Minibinder mutations against a flowering-plant ubiquitin-like domain

The binder covers a patch of beta strands and adjoining loops, where hydrophobic side chains lie among several lysines. The target is a ubiquitin-like domain-containing protein from Mesangiospermae, and the binder is an 83-residue helical minibinder.

Target sequence: MADSDGVDNNSALPTGSLSPPNTIKIHIKFSGRTIPLTIPPDSTVRIVKSLLQPLTNVLIRGQKLIFKGKVLIDAMNLDQLKILDGAKIMLIASEGLHQGG

Starting binder: PSSEEIKKIVEKAEKLKDLGMPSRVRKFRRIIRAVRKGDATLEDVDELYEEFEEVAENEAQEEVIEEIFQDLFRIVIEREESQ

Modelled complex:
Amino acid sequence: MADSDGVDNNSALPTGSLSPPNTIKIHIKFSGRTIPLTIPPDSTVRIVKSLLQPLTNVLIRGQKLIFKGKVLIDAMNLDQLKILDGAKIMLIASEGLHQGG
Amino acid sequence: PSSEEIKKIVEKAEKLKDLGMPSRVRKFRRIIRAVRKGDATLEDVDELYEEFEEVAENEAQEEVIEEIFQDLFRIVIEREESQ
Repeated sequence: MADSDGVDNNSALPTGSLSPPNTIKIHIKFSGRTIPLTIPPDSTVRIVKSLLQPLTNVLIRGQKLIFKGKVLIDAMNLDQLKILDGAKIMLIASEGLHQGG
Repeated sequence: PSSEEIKKIVEKAEKLKDLGMPSRVRKFRRIIRAVRKGDATLEDVDELYEEFEEVAENEAQEEVIEEIFQDLFRIVIEREESQ
């Protein structure tokens, strides 16, 4: 969130409050961690993966997101997938597709 | 999935026994066997994952549960992608 690049995102920055209007908070489960994301519900799965790349060091193409026993398709929006506020989503990383490090 | 992968998952399940969840190890063995045989779907694995998430009492248990299910999900996904 306050990482090396995302701090100055002019339209998407949290500004000291927890959630802008018309957003949902989802919880990404990864390797025993819970990574919270606050994003618009019309965000795509690809956007979610883009946000997760710096937080997990897993390349976008190496990410699989699982919700209700299904692998999520990159082009679909969260609201199309019926992913609501408080949703828990499992991130599965493909071996060998981590960023160095 | 290789025999080595399965052994590592079983070892993680034994950690849960040490962390205070010994009565749950039978369910782990069952789902691990089903995943190994190709009889488990993503929905089967997810259902059990949600059960364990609900009963976890501390962070150490949650961490091990997440590690186990990450491995199980990966195995099932890779099998389905290779079909």

The hydrophobic part of the site includes target Ile66, Met90 and Ile92, with Lys29, Lys64, Lys68 and Lys88 nearby. The binder meets it with helices 3 and 4. All structures and binding effects here are model predictions, and experiments might show otherwise. Each variant is made from, and compared with, the baseline: the best design up to that point.

1. F73Q replaces binder Phe73, which rests on target Ile66, Met90 and Ile92 from helix 4. In the prediction, this variant looks like a worse binder than the baseline and is set aside. Gln73 still reaches Met90 and Ile92 but not Ile66. Binder Glu66 gains a salt bridge and Gln70 a backbone hydrogen bond, both with target Lys29, but these apparently cannot offset a polar amide on a hydrophobic patch.

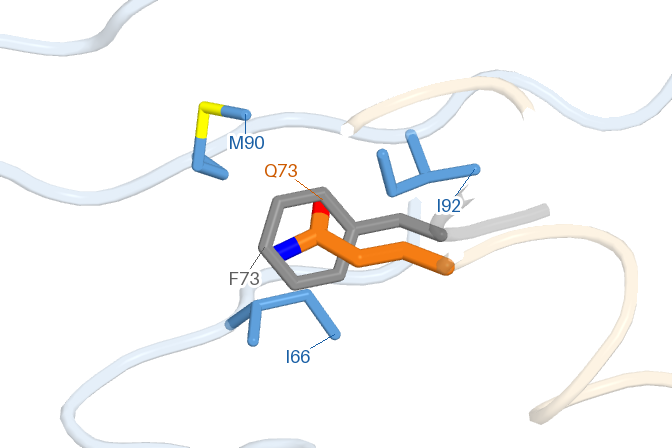
F73Q beside target Ile66, Met90 and Ile92, with the old side chain gray, the new one orange and target residues blue. These views use one predicted model apiece and draw its polar contacts as dashes; only those that persist from model to model count as bonds in the text.

2. D46N changes binder Asp46 in helix 3, which lies against the target loop at Lys68 and Gly69. The predicted outcome is a gain of affinity, and the variant becomes the baseline. Asn46 keeps both contacts and adds a hydrogen bond to the Gly69 backbone. An amide can donate hydrogen bonds where a carboxylate cannot, and it costs less to shield from water; either property may explain the gain.

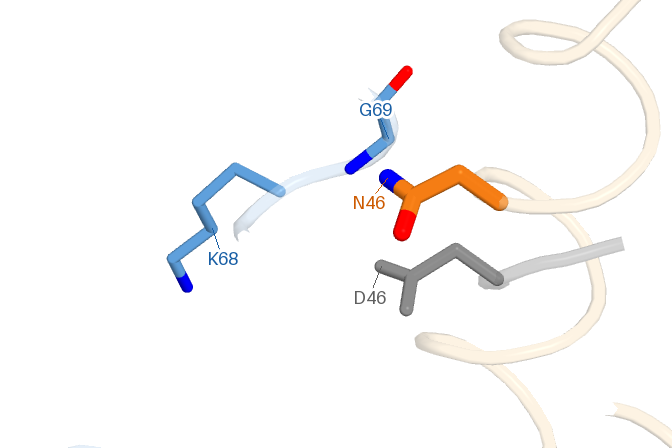
D46N with target Lys68 and Gly69.

3. P1S/Q70E changes binder Pro1, which has no lasting target contact, and Gln70 in helix 4, which touches target Met90 and Ile92 and hydrogen-bonds to the backbones of Ser31 and Leu91. The computed call is no difference, so the baseline stays. Ser1 is likewise free of the target, and Glu70 retains only the Ile92 contact. The lost hydrogen bonds seem to contribute little on balance.

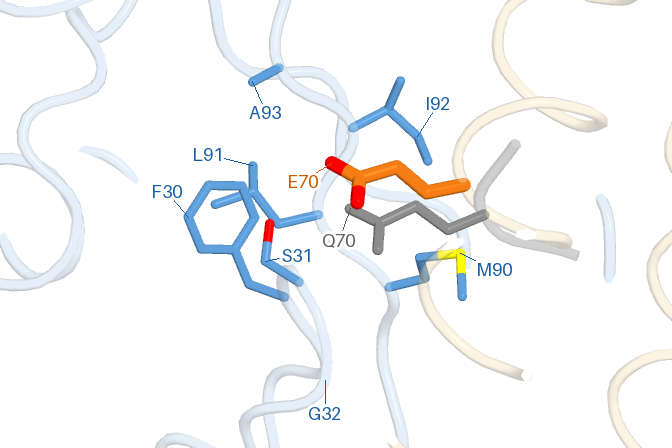
Q70E with target Phe30 to Gly32 and Met90 to Ala93.

4. N46Y/E63Y replaces binder Asn46, hydrogen-bonded to target Gly69 and touching Lys68, and Glu63 in helix 4, which grazes target Gly32. The pair is predicted to leave the binder about equally potent and is not kept. Tyr46 loses the hydrogen bond but adds contact with target Ile66, while Tyr63 still only brushes Gly32. Elsewhere, binder Leu42 and Ile77 gain contact with target Lys70 and Lys64 respectively, and binder Arg74 pairs with target Glu95. These additions may compensate for the missing bond.

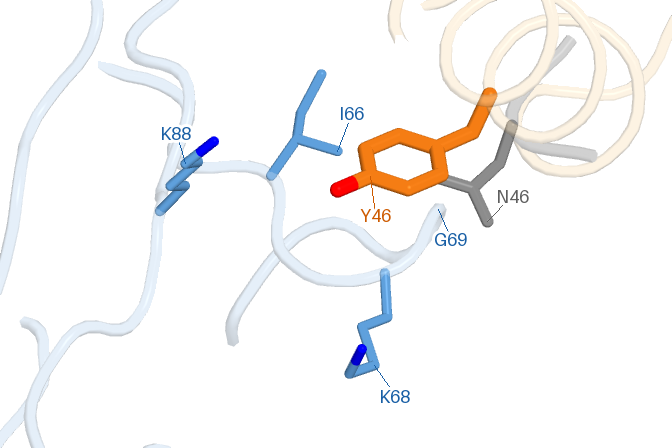
N46Y with target Ile66, Lys68, Gly69 and Lys88.

5. R74W replaces binder Arg74, which leans on target Ile92 from helix 4. Predicted affinity is compromised, and Arg74 stays. Trp74 spreads across target Lys64, Ile92, Ala93 and Ser94, and binder Ile77 gains contact with Lys64, but binder Gln70 loses its hydrogen bond to the target Leu91 backbone. The bulky ring may fit this edge of the site poorly, although the contacts give no clear cause.

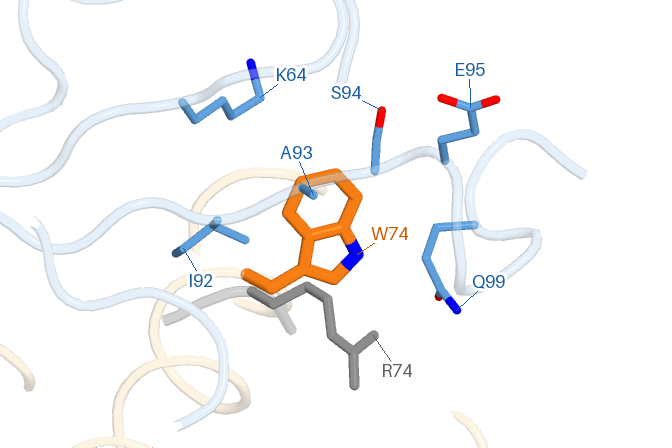
R74W with target Lys64, Ile92 to Glu95, and Gln99.

6. E66K reverses the charge of binder Glu66 in helix 4, which lies against target Lys29 and forms a salt bridge with it. This variant looks like a far worse binder in the prediction and is dropped. The binder can no longer be placed reliably on the target, so the contacts of Lys66 are unknown. The likely cause is that attraction to Lys29 has become repulsion.

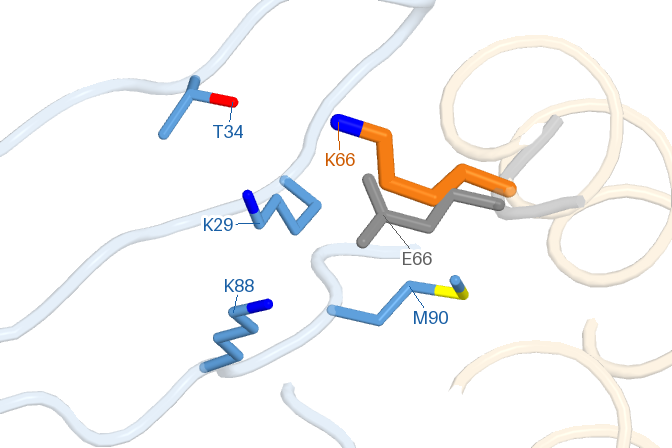
E66K with target Lys29, Thr34, Lys88 and Met90.

7. Y49W/E66D changes binder Tyr49 in helix 3, which sits on target Met90, and Glu66, the partner of target Lys29. The predicted outcome is a large gain of affinity, and both mutations enter the baseline. Trp49 covers target Lys29, Lys88, Ile89 and Met90, while the shorter Asp66 preserves the salt bridge. Binder Gln70 gives up its bond to the target Leu91 backbone. The broad indole ring plausibly suits the methionine and the hydrocarbon stems of the lysines, but the gain cannot be assigned to either mutation alone.

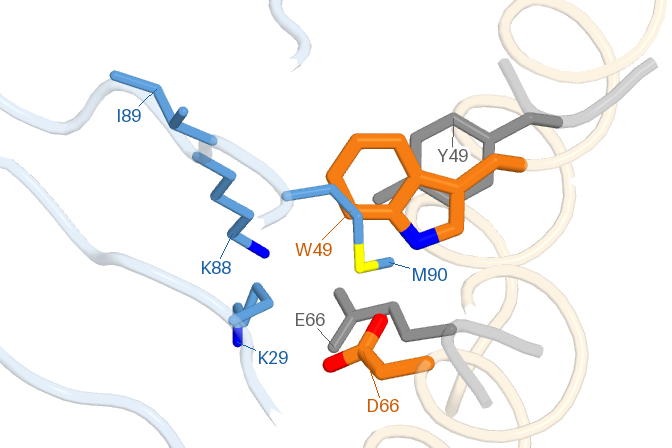
Y49W/E66D with target Lys29, Lys88, Ile89 and Met90.

8. E43K/E63A changes binder Glu43 in helix 3, which skims target Gly69 and Lys70, and Glu63, now resting on target Gly32. The computed call is no difference, and neither is carried forward. Lys43 only grazes Gly69, and Ala63 keeps the Gly32 contact. Neither original glutamate forms a salt bridge with the target, which may be why even a charge reversal is tolerated here.

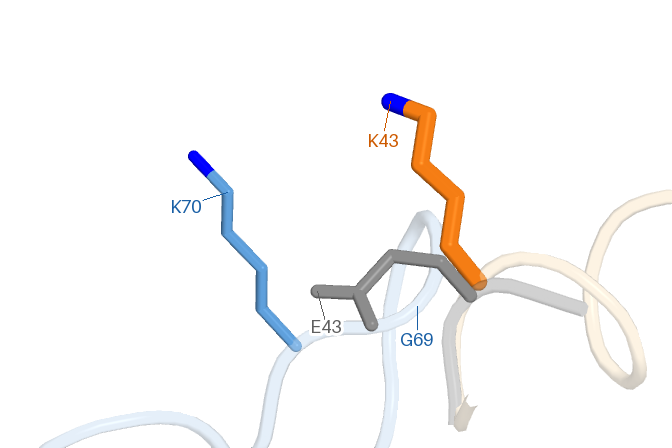
E43K with target Gly69 and Lys70.

9. E63R/I77L changes binder Glu63, next to target Gly32, and Ile77 in helix 4, which contacts target Lys64, Ile66, Val71 and Ile92. The binder is expected to remain about equally potent, so the baseline holds. Arg63 stays against Gly32, and Leu77 keeps all its predecessor's contacts except Val71. Leucine matches isoleucine in size and hydrophobicity, so it probably covers the patch about as well.

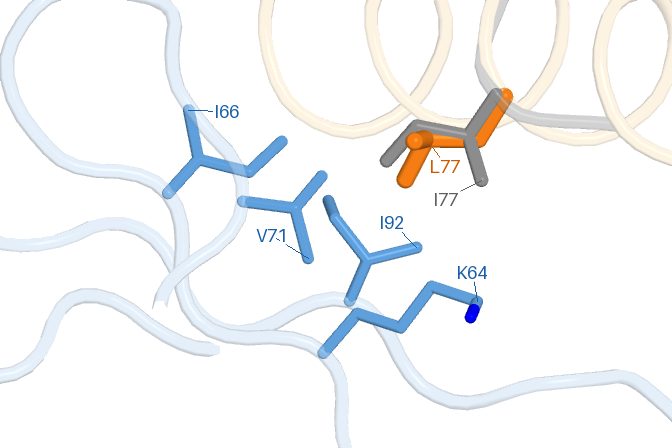
I77L with target Lys64, Ile66, Val71 and Ile92.

10. Q70E, on its own, changes binder Gln70, which in this baseline hydrogen-bonds to the target Ser31 backbone and touches Met90 and Ile92. Predicted affinity is essentially unaltered, and Gln70 is retained. Glu70 reproduces all of these interactions. It has nearly the same shape and can also accept a backbone hydrogen bond, so size may matter more than charge at this position.

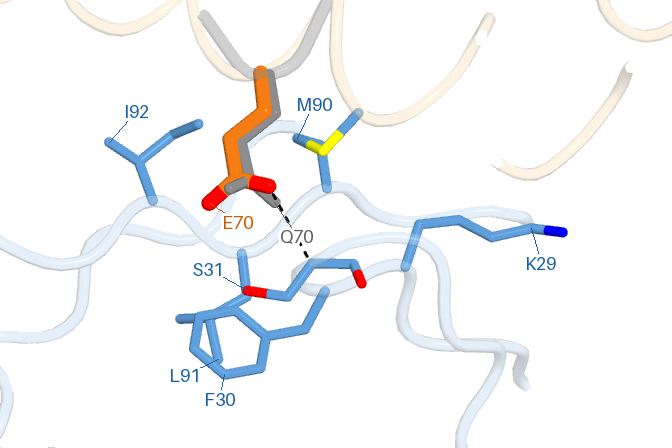
Q70E with target Lys29 to Ser31 and Met90 to Ile92.

11. N46Q/E62Y changes binder Asn46, on the target's Lys68–Gly69 loop, and Glu62 in helix 4, which forms salt bridges with target Lys29 and Lys88. As modelled, the variant looks like a far worse binder than the baseline and is discarded. Gln46 keeps the loop contacts and the hydrogen bond, whereas Tyr62 has no persistent contact with the target. Binder Trp49 also loses target Lys88, and binder Gln70 loses Met90. The missing salt bridges are the likelier cause, though neither mutation is tested alone.

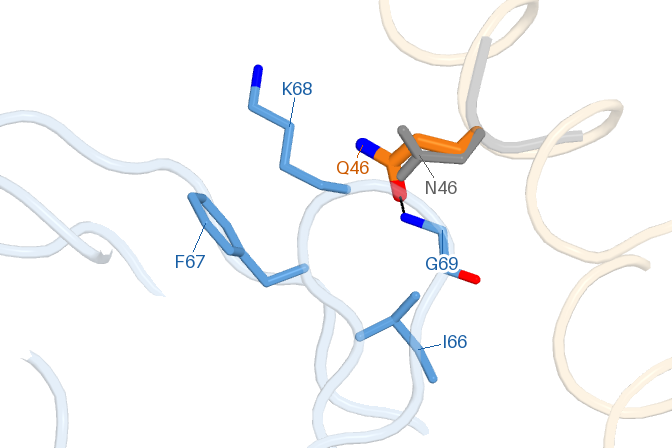
N46Q with target Ile66 to Gly69.

12. E50D shortens binder Glu50 in helix 3, which forms a salt bridge with target Lys68. The predicted outcome is no real change in affinity, and Glu50 stays. Asp50 pairs with target Lys88 instead. With lysines on both sides, one salt bridge seems able to stand in for the other.

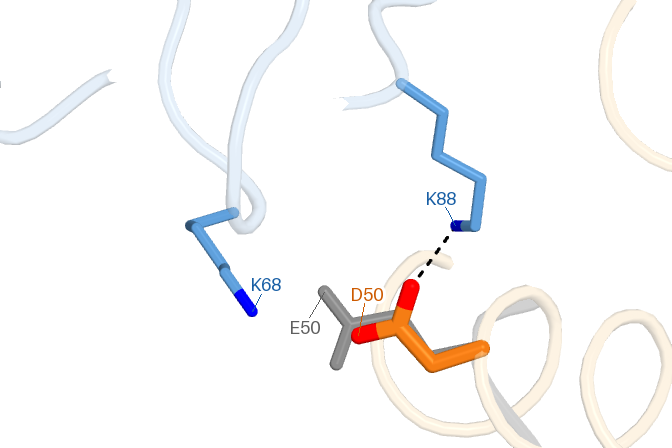
E50D with target Lys68 and Lys88.

13. E53Q/F73I changes binder Glu53 in helix 3, now salt-bridged to target Lys88, and Phe73, on target Ile66, Met90 and Ile92. The computed call is no difference, and the pair is not adopted. Gln53 only brushes target Lys29 and Lys88, and Ile73 keeps Met90 and Ile92. Binder Leu42 picks up target Ile66 and Lys70, while binder Trp49 loses Lys88. Ile73 misses Ile66 just as Gln73 does, which suggests that glutamine's polarity is the problem in variant 1. The salt bridge at position 53 appears dispensable in this combination.

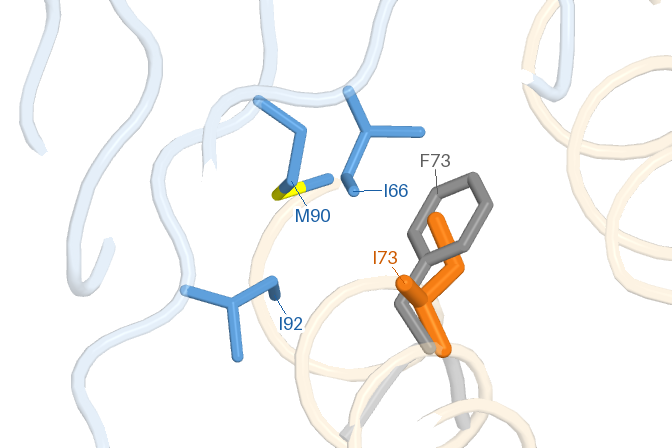
F73I with target Ile66, Met90 and Ile92.

14. E63R, on its own, reverses the charge of binder Glu63, which lies against target Gly32. It is predicted to leave the binder about as potent as the baseline and is not kept. Arg63 maintains the contact, while binder Ile77 slips off target Val71. Glycine offers no side chain to pair with, which may explain the indifference to charge. The result also suggests that I77L is close to neutral in variant 9.

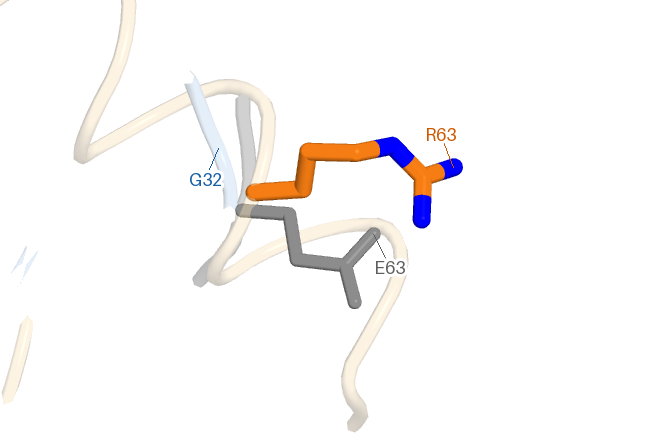
E63R with target Gly32.

15. Q70W enlarges binder Gln70, which bonds to the target Ser31 backbone and touches Met90 and Ile92. Predicted affinity is compromised, so Gln70 remains. Trp70 lies against Ser31, Met90 and Ile92 and hydrogen-bonds to the target Leu91 backbone instead. Since variant 3 tolerates losing the Ser31 bond, the bulk of the rigid ring is a more plausible cause than the switch of partner.

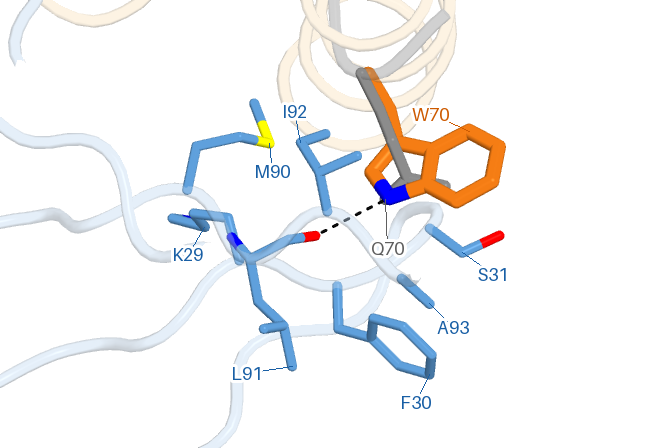
Q70W with target Lys29 to Ser31 and Met90 to Ala93.

16. E43D/E53P changes binder Glu43, in glancing contact with target Gly69 and Lys70, and Glu53, paired with target Lys88. The variant looks like a worse binder in the prediction and is set aside. Asp43 skims target Lys68 and Gly69, and Pro53 only grazes Lys88. Variant 13 also lacks this salt bridge without a predicted penalty, so proline distorting helix 3 is the more likely explanation, though a contribution from Asp43 cannot be excluded.

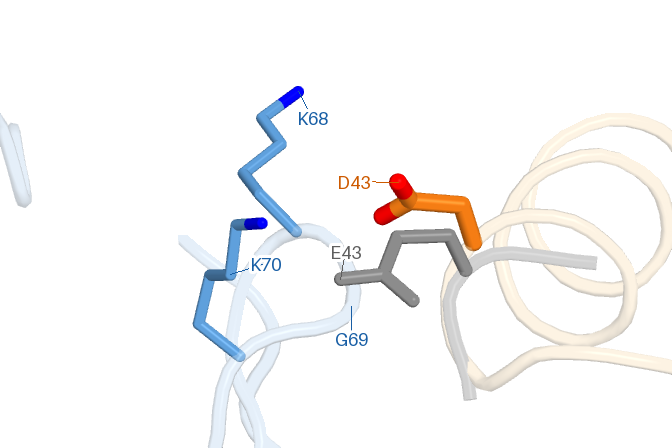
E43D with target Lys68, Gly69 and Lys70.

17. W49E replaces binder Trp49, which spans target Lys29, Lys88, Ile89 and Met90. The predicted outcome is a large loss of affinity, and Trp49 stays. Glu49 keeps only a faint contact with Met90 and forms no salt bridge despite the neighboring lysines. This single mutation suggests that the position needs a broad, largely nonpolar surface, for which charge is no substitute.

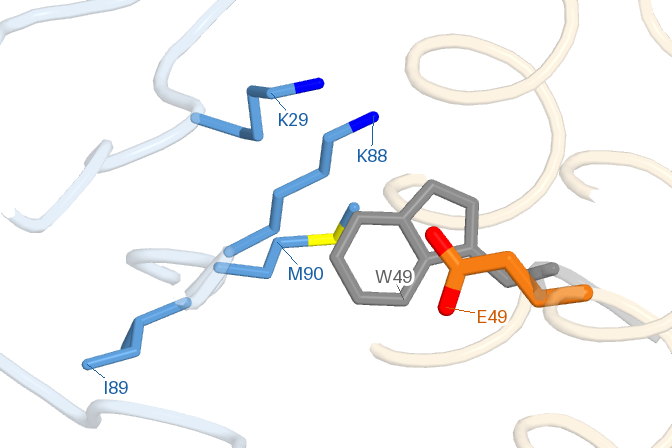
W49E with target Lys29, Lys88, Ile89 and Met90.

18. N46Q/D66Y changes binder Asn46, bonded to the target Gly69 backbone, and Asp66, salt-bridged to target Lys29. The computed call is worse, and the baseline stands. Gln46 preserves the loop interactions. Tyr66 touches target Lys29, Phe30, Ser31 and Met90 and hydrogen-bonds to the Leu91 backbone, but the salt bridge is gone. Binder Trp49 and Glu53 both lose target Lys88, and binder Gln70 loses its bond to Ser31. Trading the acid for a ring probably unsettles these neighbors, although Gln46 may share the cost.

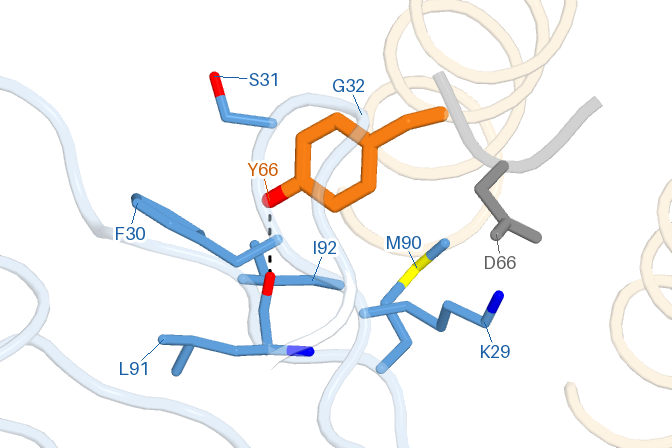
D66Y with target Lys29 to Gly32 and Met90 to Ile92.

The best design overall is variant 7, which carries D46N/Y49W/E66D. It is predicted to bind far better than the starting design, and its interface is modelled with confidence.

Final binder: PSSEEIKKIVEKAEKLKDLGMPSRVRKFRRIIRAVRKGDATLEDVNELWEEFEEVAENEAQEEVIDEIFQDLFRIVIEREESQ

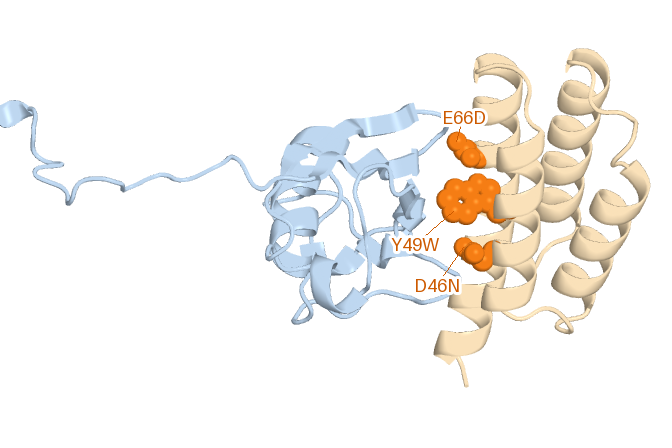
The whole final complex, with the target pale blue, the binder pale orange and side chains that differ from the start as orange spheres.

The predictions favor a binder that covers the target's hydrophobic strands and places acids by the surrounding lysines. Binder position 49 does best with tryptophan over target Met90 and the stems of Lys29 and Lys88. Positions 73 and 77 suit hydrophobic side chains against target Ile66, Met90 and Ile92: phenylalanine or isoleucine at 73, and isoleucine or leucine at 77. Position 66 favors aspartate or glutamate facing target Lys29, and Glu62, bridging Lys29 and Lys88, appears worth keeping. At position 46, neutral asparagine is preferred to aspartate beside target Gly69, and position 70 accepts glutamine or glutamate. Binder Glu81 also pairs with target Lys64, but its contribution is untested.

Binder position 63 tolerates varied side chains, and 43, 50 and 53 allow some latitude. The predictions argue against lysine at 66, glutamate at 49, glutamine at 73 and tryptophan at 70 or 74. With less certainty, because they come paired with other mutations, they also disfavor tyrosine at 62 or 66 and proline at 53. A larger ring that touches more of this target does not by itself improve predicted binding.